Mutating a minibinder against a DUF861 protein

A tryptophan lay in the binding site of the DUF861 domain-containing protein from Vibrio sinensis, offering its broad indole ring to an 83-residue minibinder. All structures and binding effects described here were predicted by computation, and none was measured in a laboratory.

Target sequence: MMRFGEIEMEPPPGECRVAEAACSENAQSMTGGWAFFHECNIAWRVKYDEFIFVLDGEFILEFDCDKESRKLIAQRGDVVFIPENTLLKYKGKNCTVFYALAPANWKEASKFVSFLDFK

Starting binder: EVLLMDDRLRIVENEDGSKELQTRDEGSDDWEVILSEKDEEVDNVIIEFGGDESVAREVAKVLNAKPMFFSDGSVQIFLPRRR

This is the structural model for those sequences.
């Protein structure tokens, strides 16, 4: 069990922070946790289906649909579903969300380079 | 021109001013291009760092990307496929 109140994840402006409650190391099918968006701009093509539940602030998503750029704004209590392969930008205004996504091994669809022992 | 960010990671500027991000296995002399400004189609790339946020921020700045900070202390840079 992961308690939200034990997480110190206040991002500075322009950044995103993530607290994983489950990841590919301990989950077979899906991952999830909390994400914190503070006027960031995380451009990505998702290789997962993702549900987002907005806990606080404004979740802002810019995405391409039918070669047209679109924008949604979600508030506390709203649910957003993002299908795999959506080209998007994660943004937000003082935003906290719970997210869940599948498959758990979604990183295998990308070129992954790790420098974990890098200080 | 070469900017060495780590033993396994460097940024190379080509004669035309375009940049390449390159990596190698530890101890290898063989550098692989993982991202180039000249490529029209680039696979999604994830670059992961531990510990020191300052290096991750510098790499993200050069690549014009925003890092994601994880509660376990790791930092990931997402570089989407450009299509």
């Amino acid at each position: 069990m992961m308690r939200f109140g034990e997480i110190e994840m206040e991002p500075p402006p322009g950044e995103c922070r993530v607290a994983e409650a489950a990841c590919s190391e301990n989950a077979q099918s899906m991952t999830g946790g909390w994400a914190f968006f503070h006027e960031c701009n995380i451009a990505w093509r998702v290789k997962y289906d993702e549900f987002i539940f907005v806990l606080d602030g404004e979740f802002i998503l810019e995405f391409d649909c039918d070669k047209e750029s679109r924008k949604l704004i979600a508030q506390r209590g709203d649910v957003v579903f993002i299908p795999e392969n959506t080209l998007l930008k994660y943004k937000g205004k003082n935003c906290t969300v719970f997210y869940a996504l599948a498959p758990a091994n979604w990183k295998e669809a990308s070129k992954f380079v790790s420098f974990l022992d890098f200080k | 021109e070469v900017l060495l960010m780590d033993d396994r990671l460097r940024i190379v500027e080509n004669e035309d001013g375009s940049k390449e991000l390159q990596t190698r296995d530890e101890g290898s002399d063989d550098w692989e291009v993982i991202l180039s400004e000249k490529d029209e189609e680039v696979d999604n790339v994830i670059i992961e760092f531990g510990g020191d946020e300052s290096v991750a921020r510098e790499v993200a700045k050069v690549l014009n990307a925003k890092p994601m900070f994880f509660s376990d202390g790791s930092v990931q840079i997402f570089l989407p496929r450009r299509r």

That tryptophan, target Trp44, met binder Asn44, Ile46, Phe78 and Pro80. The binder's fifth strand paired with the target backbone at Lys111, Val113 and Phe115, and its sixth strand at Cys16 and Val18. Each round applied three mutations to the working design, the best one so far, and was judged against it.

Round 1 made p.Arg8Glu, p.Phe69Leu and p.Phe70Ile. The loop arginine had formed a salt bridge with target Asp117, while the sixth-strand phenylalanines had covered target Glu15, Arg17, Val18 and Glu20. The variant ranked far worse. It could not be placed reliably on the target, so charge repulsion and lost aromatic surface remained only possible causes.

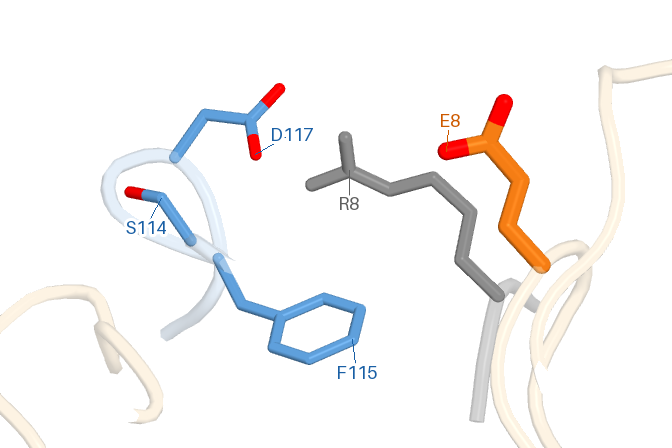
Mutation p.Arg8Glu overlaid on the earlier pose, with the old side chain gray, the new one orange, and target Ser114, Phe115 and Asp117 blue. Throughout, dashed lines are the polar contacts of just the one model drawn; the text counts only contacts that most of the models share.

Round 2 combined p.Thr23Tyr, p.Asp43Glu and p.Met68Ile. The third-strand threonine had grazed target Phe115, the loop aspartate had lacked a steady partner, and the sixth-strand methionine had rested on target Cys16 and Ile42. This was a better predicted binder and became the working design. Tyr23 packed against target Phe115, Glu43 brushed target Lys111, and Ile68 added target Val18. Fuller nonpolar packing probably helped.

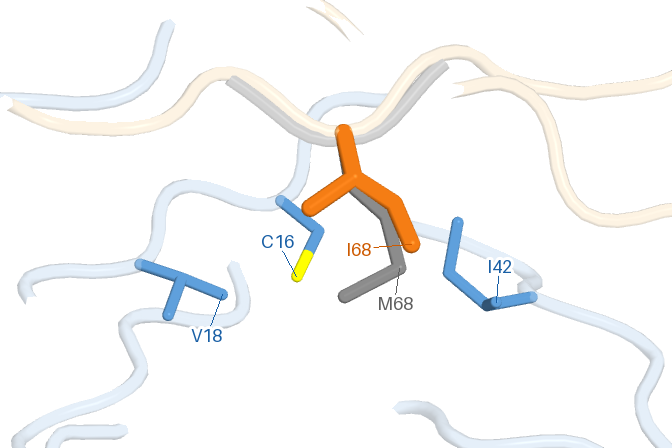
Mutation p.Met68Ile beside target Cys16, Val18 and Ile42.

Round 3 introduced p.Asn44Ile, p.Ser71Trp and p.Gln76Val. The fifth-strand asparagine had touched target Trp44 and Ser110 and hydrogen-bonded to the backbones of Arg45 and Lys111. The loop serine had met target Val18 and Ala19, and the seventh-strand glutamine had skimmed Lys107 and Phe112. The design ranked worse. Although Trp71 reached more surface, Ile44 lost both original hydrogen bonds, bonding to target Ser114 instead, and binder Ile46 left Trp44. The fifth strand may have been unsettled.

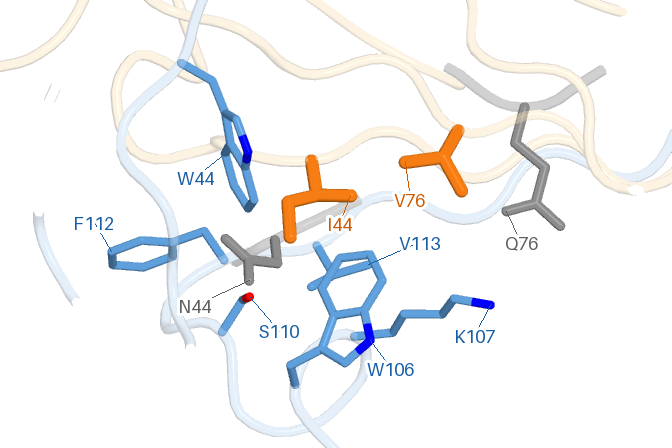
Mutations p.Asn44Ile and p.Gln76Val near target Trp44, Trp106, Lys107 and Ser110, with the old binder overlaid on the new pose.

Round 4 tried p.Ile34Val, p.Val45Ala and p.Asp52Asn. The fourth-strand isoleucine had contacted target Lys111, Val113 and Phe115, the fifth-strand valine Lys111, and the loop aspartate Lys119. By the model, the result was more likely to bind, and it was carried forward. Both smaller side chains gave up some packing, but binder Leu21 reached target Phe115 and binder Leu35 reached Lys111. Asn52 lay against target Phe118 and hydrogen-bonded to its backbone, plausibly because an amide can donate a bond where a carboxylate cannot.

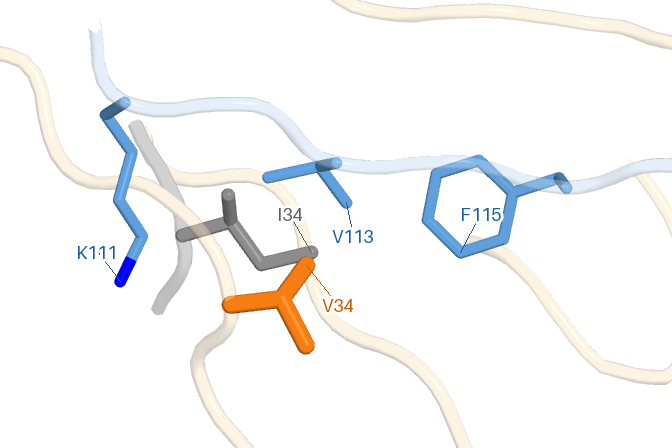
Mutation p.Ile34Val with target Lys111, Val113 and Phe115.

Round 5 brought p.Ala45Tyr, p.Ile46Tyr and p.Phe70Ile. The alanine had scarcely met the target, the isoleucine had nestled among target Trp44, Trp106, Ser110 and Phe112, and the phenylalanine had covered Val18 and Glu20. A poorer predicted binder resulted. Tyr45 leaned on target Lys111, Tyr46 hydrogen-bonded to target Lys107 but lost Trp44, and Ile70 lost target Glu20. A ring at position 46 was perhaps too bulky to sit beside Trp44.

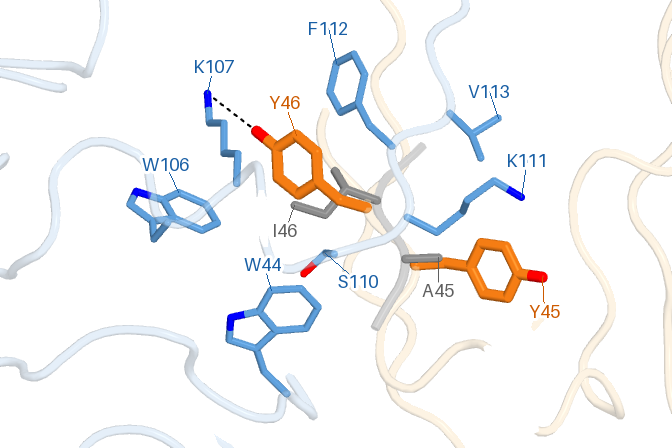
Mutations p.Ile46Tyr and p.Ala45Tyr among target Trp44, Trp106, Lys107, Lys111 and Phe112.

Round 6 applied p.Asp6Glu, p.Arg8Pro and p.Ser71Ala. The first-strand aspartate and nearby arginine had both touched target Phe118, and the serine Val18 and Ala19. The ranking hardly moved, and the working design stayed. Glu6 and Pro8 made no lasting contact, suggesting that these positions contributed little. Ala71 kept the serine's contacts, including a backbone bond that needed no hydroxyl.

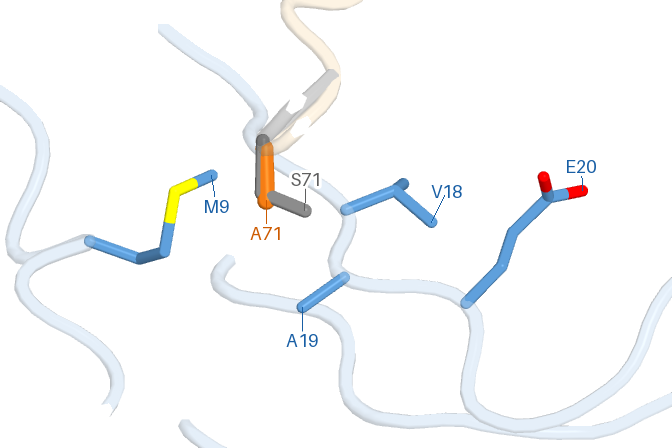
Mutation p.Ser71Ala near target Met9, Val18, Ala19 and Glu20.

Round 7 made p.Leu9Phe, p.Val42Ile and p.Ile46Phe. The second-strand leucine had lain against target Phe115 and Phe118, the loop valine against Lys111, and the isoleucine in the aromatic cluster around Trp44. The model rated this variant much less likely to bind. Phe9 retained both partners, Ile42 lost its contact, and Phe46 parted from target Trp44 as tyrosine had, again suggesting a poor fit for a ring.

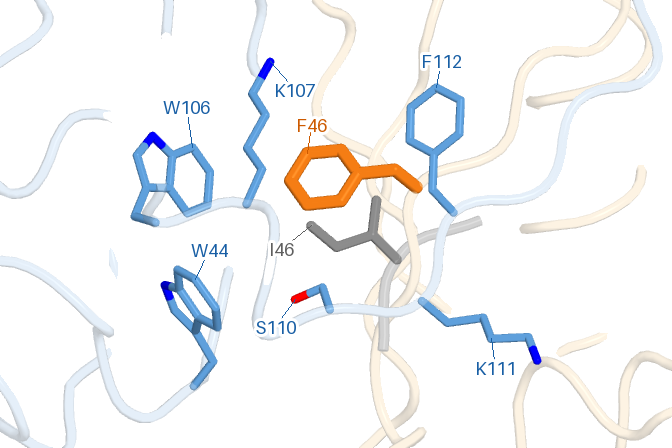
Mutation p.Ile46Phe among target Trp44, Trp106, Lys107 and Phe112.

Round 8 joined p.Asn44Asp, p.Glu48Phe and p.Phe70Tyr. The asparagine had bonded to target Arg45 and Lys111, and the phenylalanine had covered Val18 and Glu20. The fifth-strand glutamate had stretched along target Phe112, Ser114 and Leu116, hydrogen-bonding to the serine. The combination ranked far worse. Tyr70 kept its partners, but Asp44 traded its bonds for a salt bridge with target Lys47 and a bond to Ser110, while Phe48 lost target Phe112 and the Ser114 bond. The new polar contacts apparently could not replace the old.

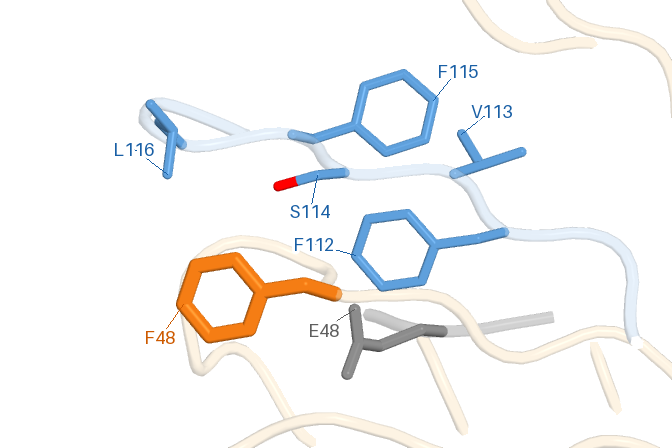
Mutation p.Glu48Phe along target Phe112 to Leu116.

Round 9 tested p.Asn44Tyr, p.Phe70Asn and p.Phe78Thr. Binder Asn44 and the seventh-strand Phe78 had both pressed on target Trp44, the latter also on Trp106, while Phe70 had met target Val18 and Glu20. This was a far poorer predicted binder. No dependable complex emerged, though removing two rings and crowding position 44 could have spoiled the fit.

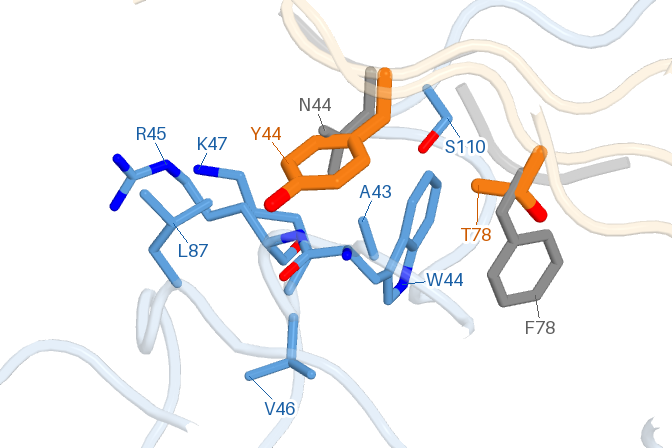
Mutations p.Asn44Tyr and p.Phe78Thr overlaid on the earlier pose, near target Ala43, Trp44, Arg45 and Ser110.

Round 10 introduced p.Leu9Ala, p.Phe49Val and p.Gln76Asn. The leucine and the fifth-strand phenylalanine had shared target Phe115, the leucine also reaching Phe118, and the glutamine had brushed Lys107 and Phe112. Binding became much less likely, by the model. Ala9 still touched both rings, but Val49 only grazed target Phe115 and Asn76 had no stable partner. Thinner hydrophobic cover around Phe115 was a likely cost.

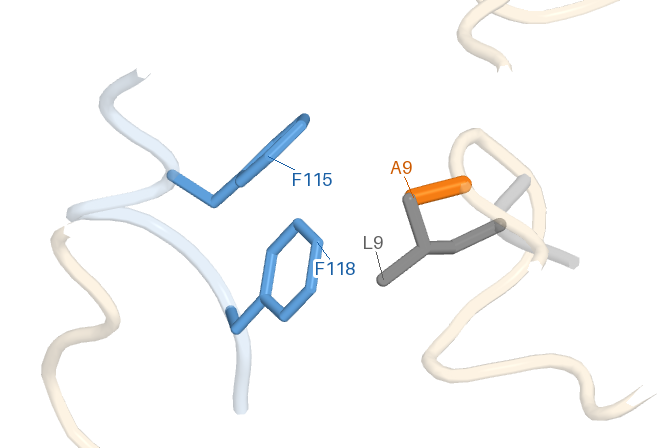
Mutation p.Leu9Ala beside target Phe115 and Phe118.

Round 11 comprised p.Asn44Glu, p.Glu48Asp and p.Phe69Val. All three original residues had paired with the target backbone: the first at Lys111, the second at Val113 and Phe115, and the third at Cys16 and Val18. The variant ranked much worse. Its position on the target was uncertain, so disrupted strand pairing was only a conjecture, consistent with aspartate's low preference for strands.

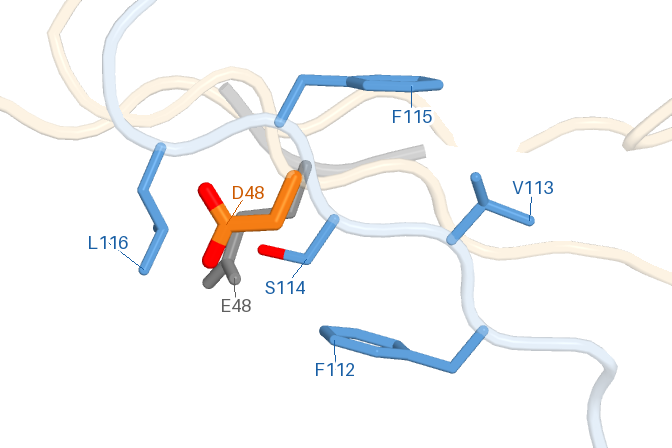
Mutation p.Glu48Asp overlaid on the earlier pose, along target Phe112 to Leu116.

Round 12 tried p.Asn44Lys, p.Pro67Glu and p.Ile68Val. The asparagine had made its hydrogen bonds beside target Trp44, the loop proline had skimmed Glu15, Cys16 and Ile42, and the isoleucine had rested on Cys16, Val18 and Ile42. These gave a much poorer predicted binder. There was no trustworthy pose to explain it, although losing the asparagine's amide or placing an acid near target Glu15 may have contributed.

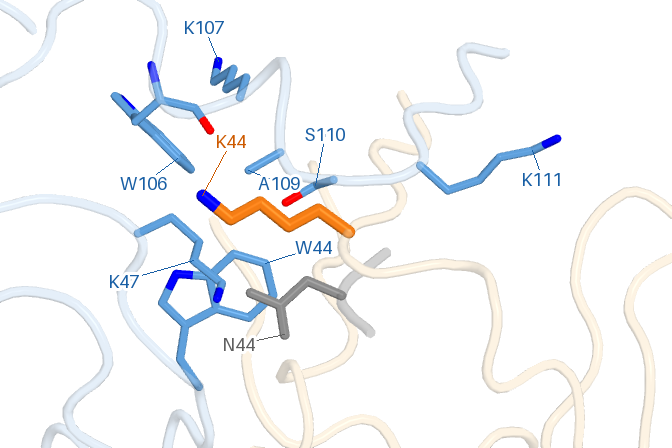
Mutation p.Asn44Lys overlaid on the earlier pose, near target Trp44, Lys47, Ser110 and Lys111.

Round 13 combined p.Arg8His, p.Leu9Tyr and p.Tyr23His. Each old residue had touched target Phe118, and the leucine and tyrosine also Phe115. The design ranked worse. His23 kept both partners, but binder positions 6, 8 and 9 all lost Phe118. Since round 6 had tolerated such losses at 6 and 8, the more polar replacements at 9 and 23 seemed the likelier cause.

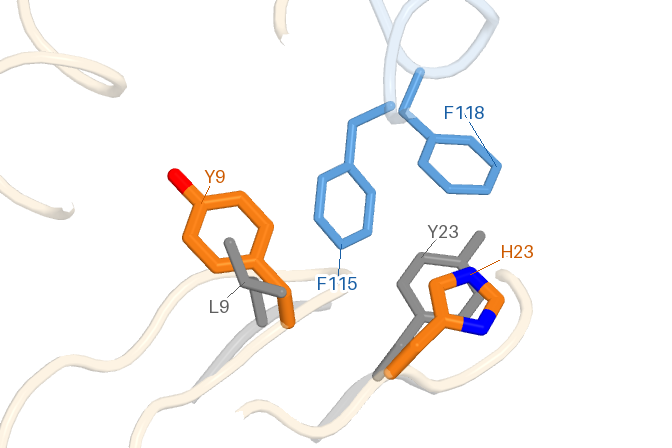
Mutations p.Tyr23His and p.Leu9Tyr with target Phe115 and Phe118.

Round 14 applied p.Ile46Val, p.Val55Leu and p.Ser71Asn. The isoleucine had contacted target Trp44, Trp106, Ser110 and Phe112, the valine in the helix had lacked a steady partner, and the serine had met Val18 and Ala19. The variant ranked better and became the working design. Val46 kept target Trp44, Phe112 and its backbone bonds, Asn71 preserved the serine's contacts, and Leu55 reached target Phe118. Binder Arg8 also regained its salt bridge with Asp117, lost in round 4. Leucine's extra reach may have helped secure the target's tail.

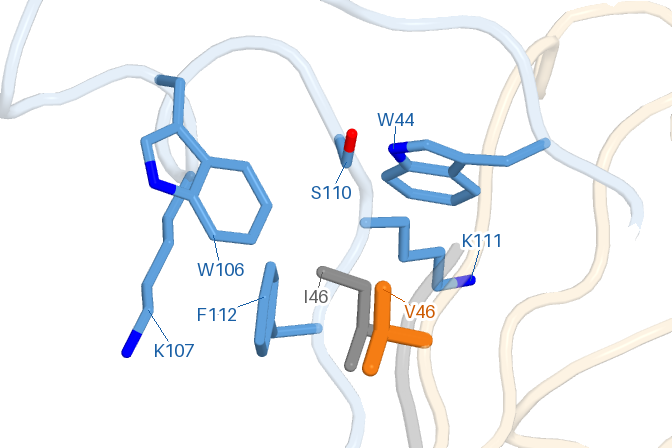
Mutation p.Ile46Val among target Trp44, Trp106, Ser110 and Phe112.

Round 15 made p.Val46Ile, p.Leu55Glu and p.Lys66Thr. The valine had sat against target Trp44 and Phe112, the leucine against Phe118, and the loop lysine lightly against Gly14, Asn41 and Ile42. By the model, this design was far less likely to bind. Ile46 recovered its earlier contacts and Thr66 bonded to the backbone of target Asn41, but Glu55 lost Phe118 and binder Arg57 lost its salt bridge with target Glu15. Isoleucine had served well before, so suspicion fell on the other mutations, especially the charge at 55.

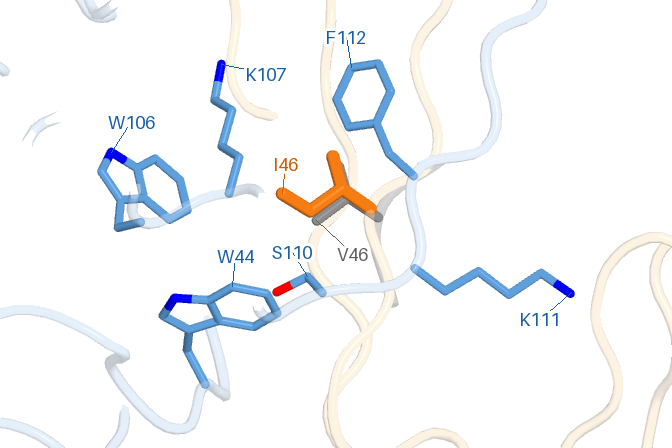
Mutation p.Val46Ile among target Trp44, Trp106, Ser110 and Phe112.

Round 16 brought p.Val46Asn, p.Phe49Val and p.Leu79Ile. The valine had touched target Trp44 and Phe112, the phenylalanine Phe115, and the seventh-strand leucine, faintly, Trp44. The result ranked far worse. Val49 still met target Phe115, but binder Asn44, Asn46 and Ile79 all lacked contact with Trp44, and the bond to target Arg45 disappeared. A polar amide at 46 probably suited its aromatic surroundings poorly.

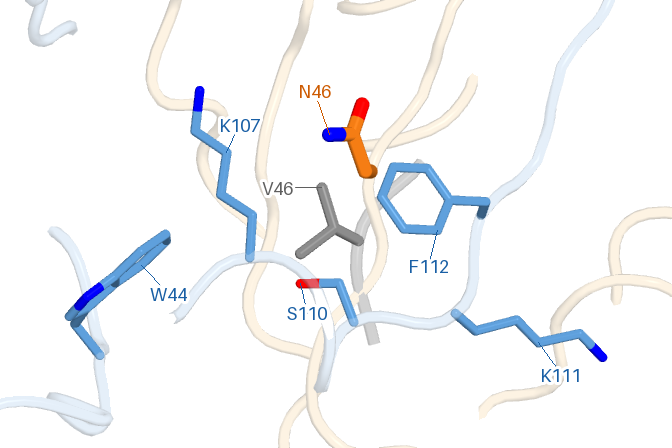
Mutation p.Val46Asn near target Trp44, Ser110 and Phe112.

The best design overall came from round 14. It carried the mutations of rounds 2, 4 and 14, had a confidently predicted interface, and ranked far better than the start.

Final binder: EVLLMDDRLRIVENEDGSKELQYRDEGSDDWEVVLSEKDEEVENAVIEFGGNESLAREVAKVLNAKPIFFNDGSVQIFLPRRR

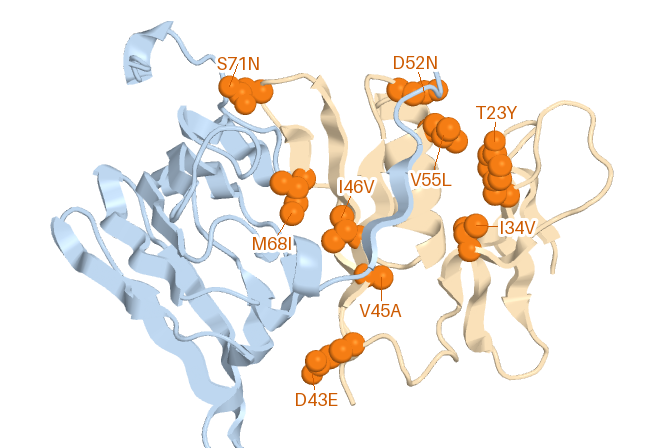
The whole final complex, with the target pale blue, the binder pale orange, and side chains that differ from the start as orange spheres.

Because mutations always came in groups, the preferences of single positions remained inferences. The predictions favored a binder that paired with both target strands and packed around target Trp44, using Asn44, a compact branched valine or isoleucine at 46, Phe78 and Pro80. Binder Glu48 supplied a hydrogen bond to target Ser114, while Ile68, Phe69 and Phe70 covered the target strand around Val18. Target Phe115 and Phe118 were best served by substantial, largely nonpolar side chains, namely binder Leu9, Tyr23, Phe49 and Leu55, with Asn52 bonding to the nearby target backbone.

Binder positions 6, 8 and 71 tolerated some change. The predictions disfavored every variant that replaced Asn44, Glu48, Phe69 or Phe70, put a ring or an amide at 46, altered Leu9, shrank Phe49 or placed a charge at 55.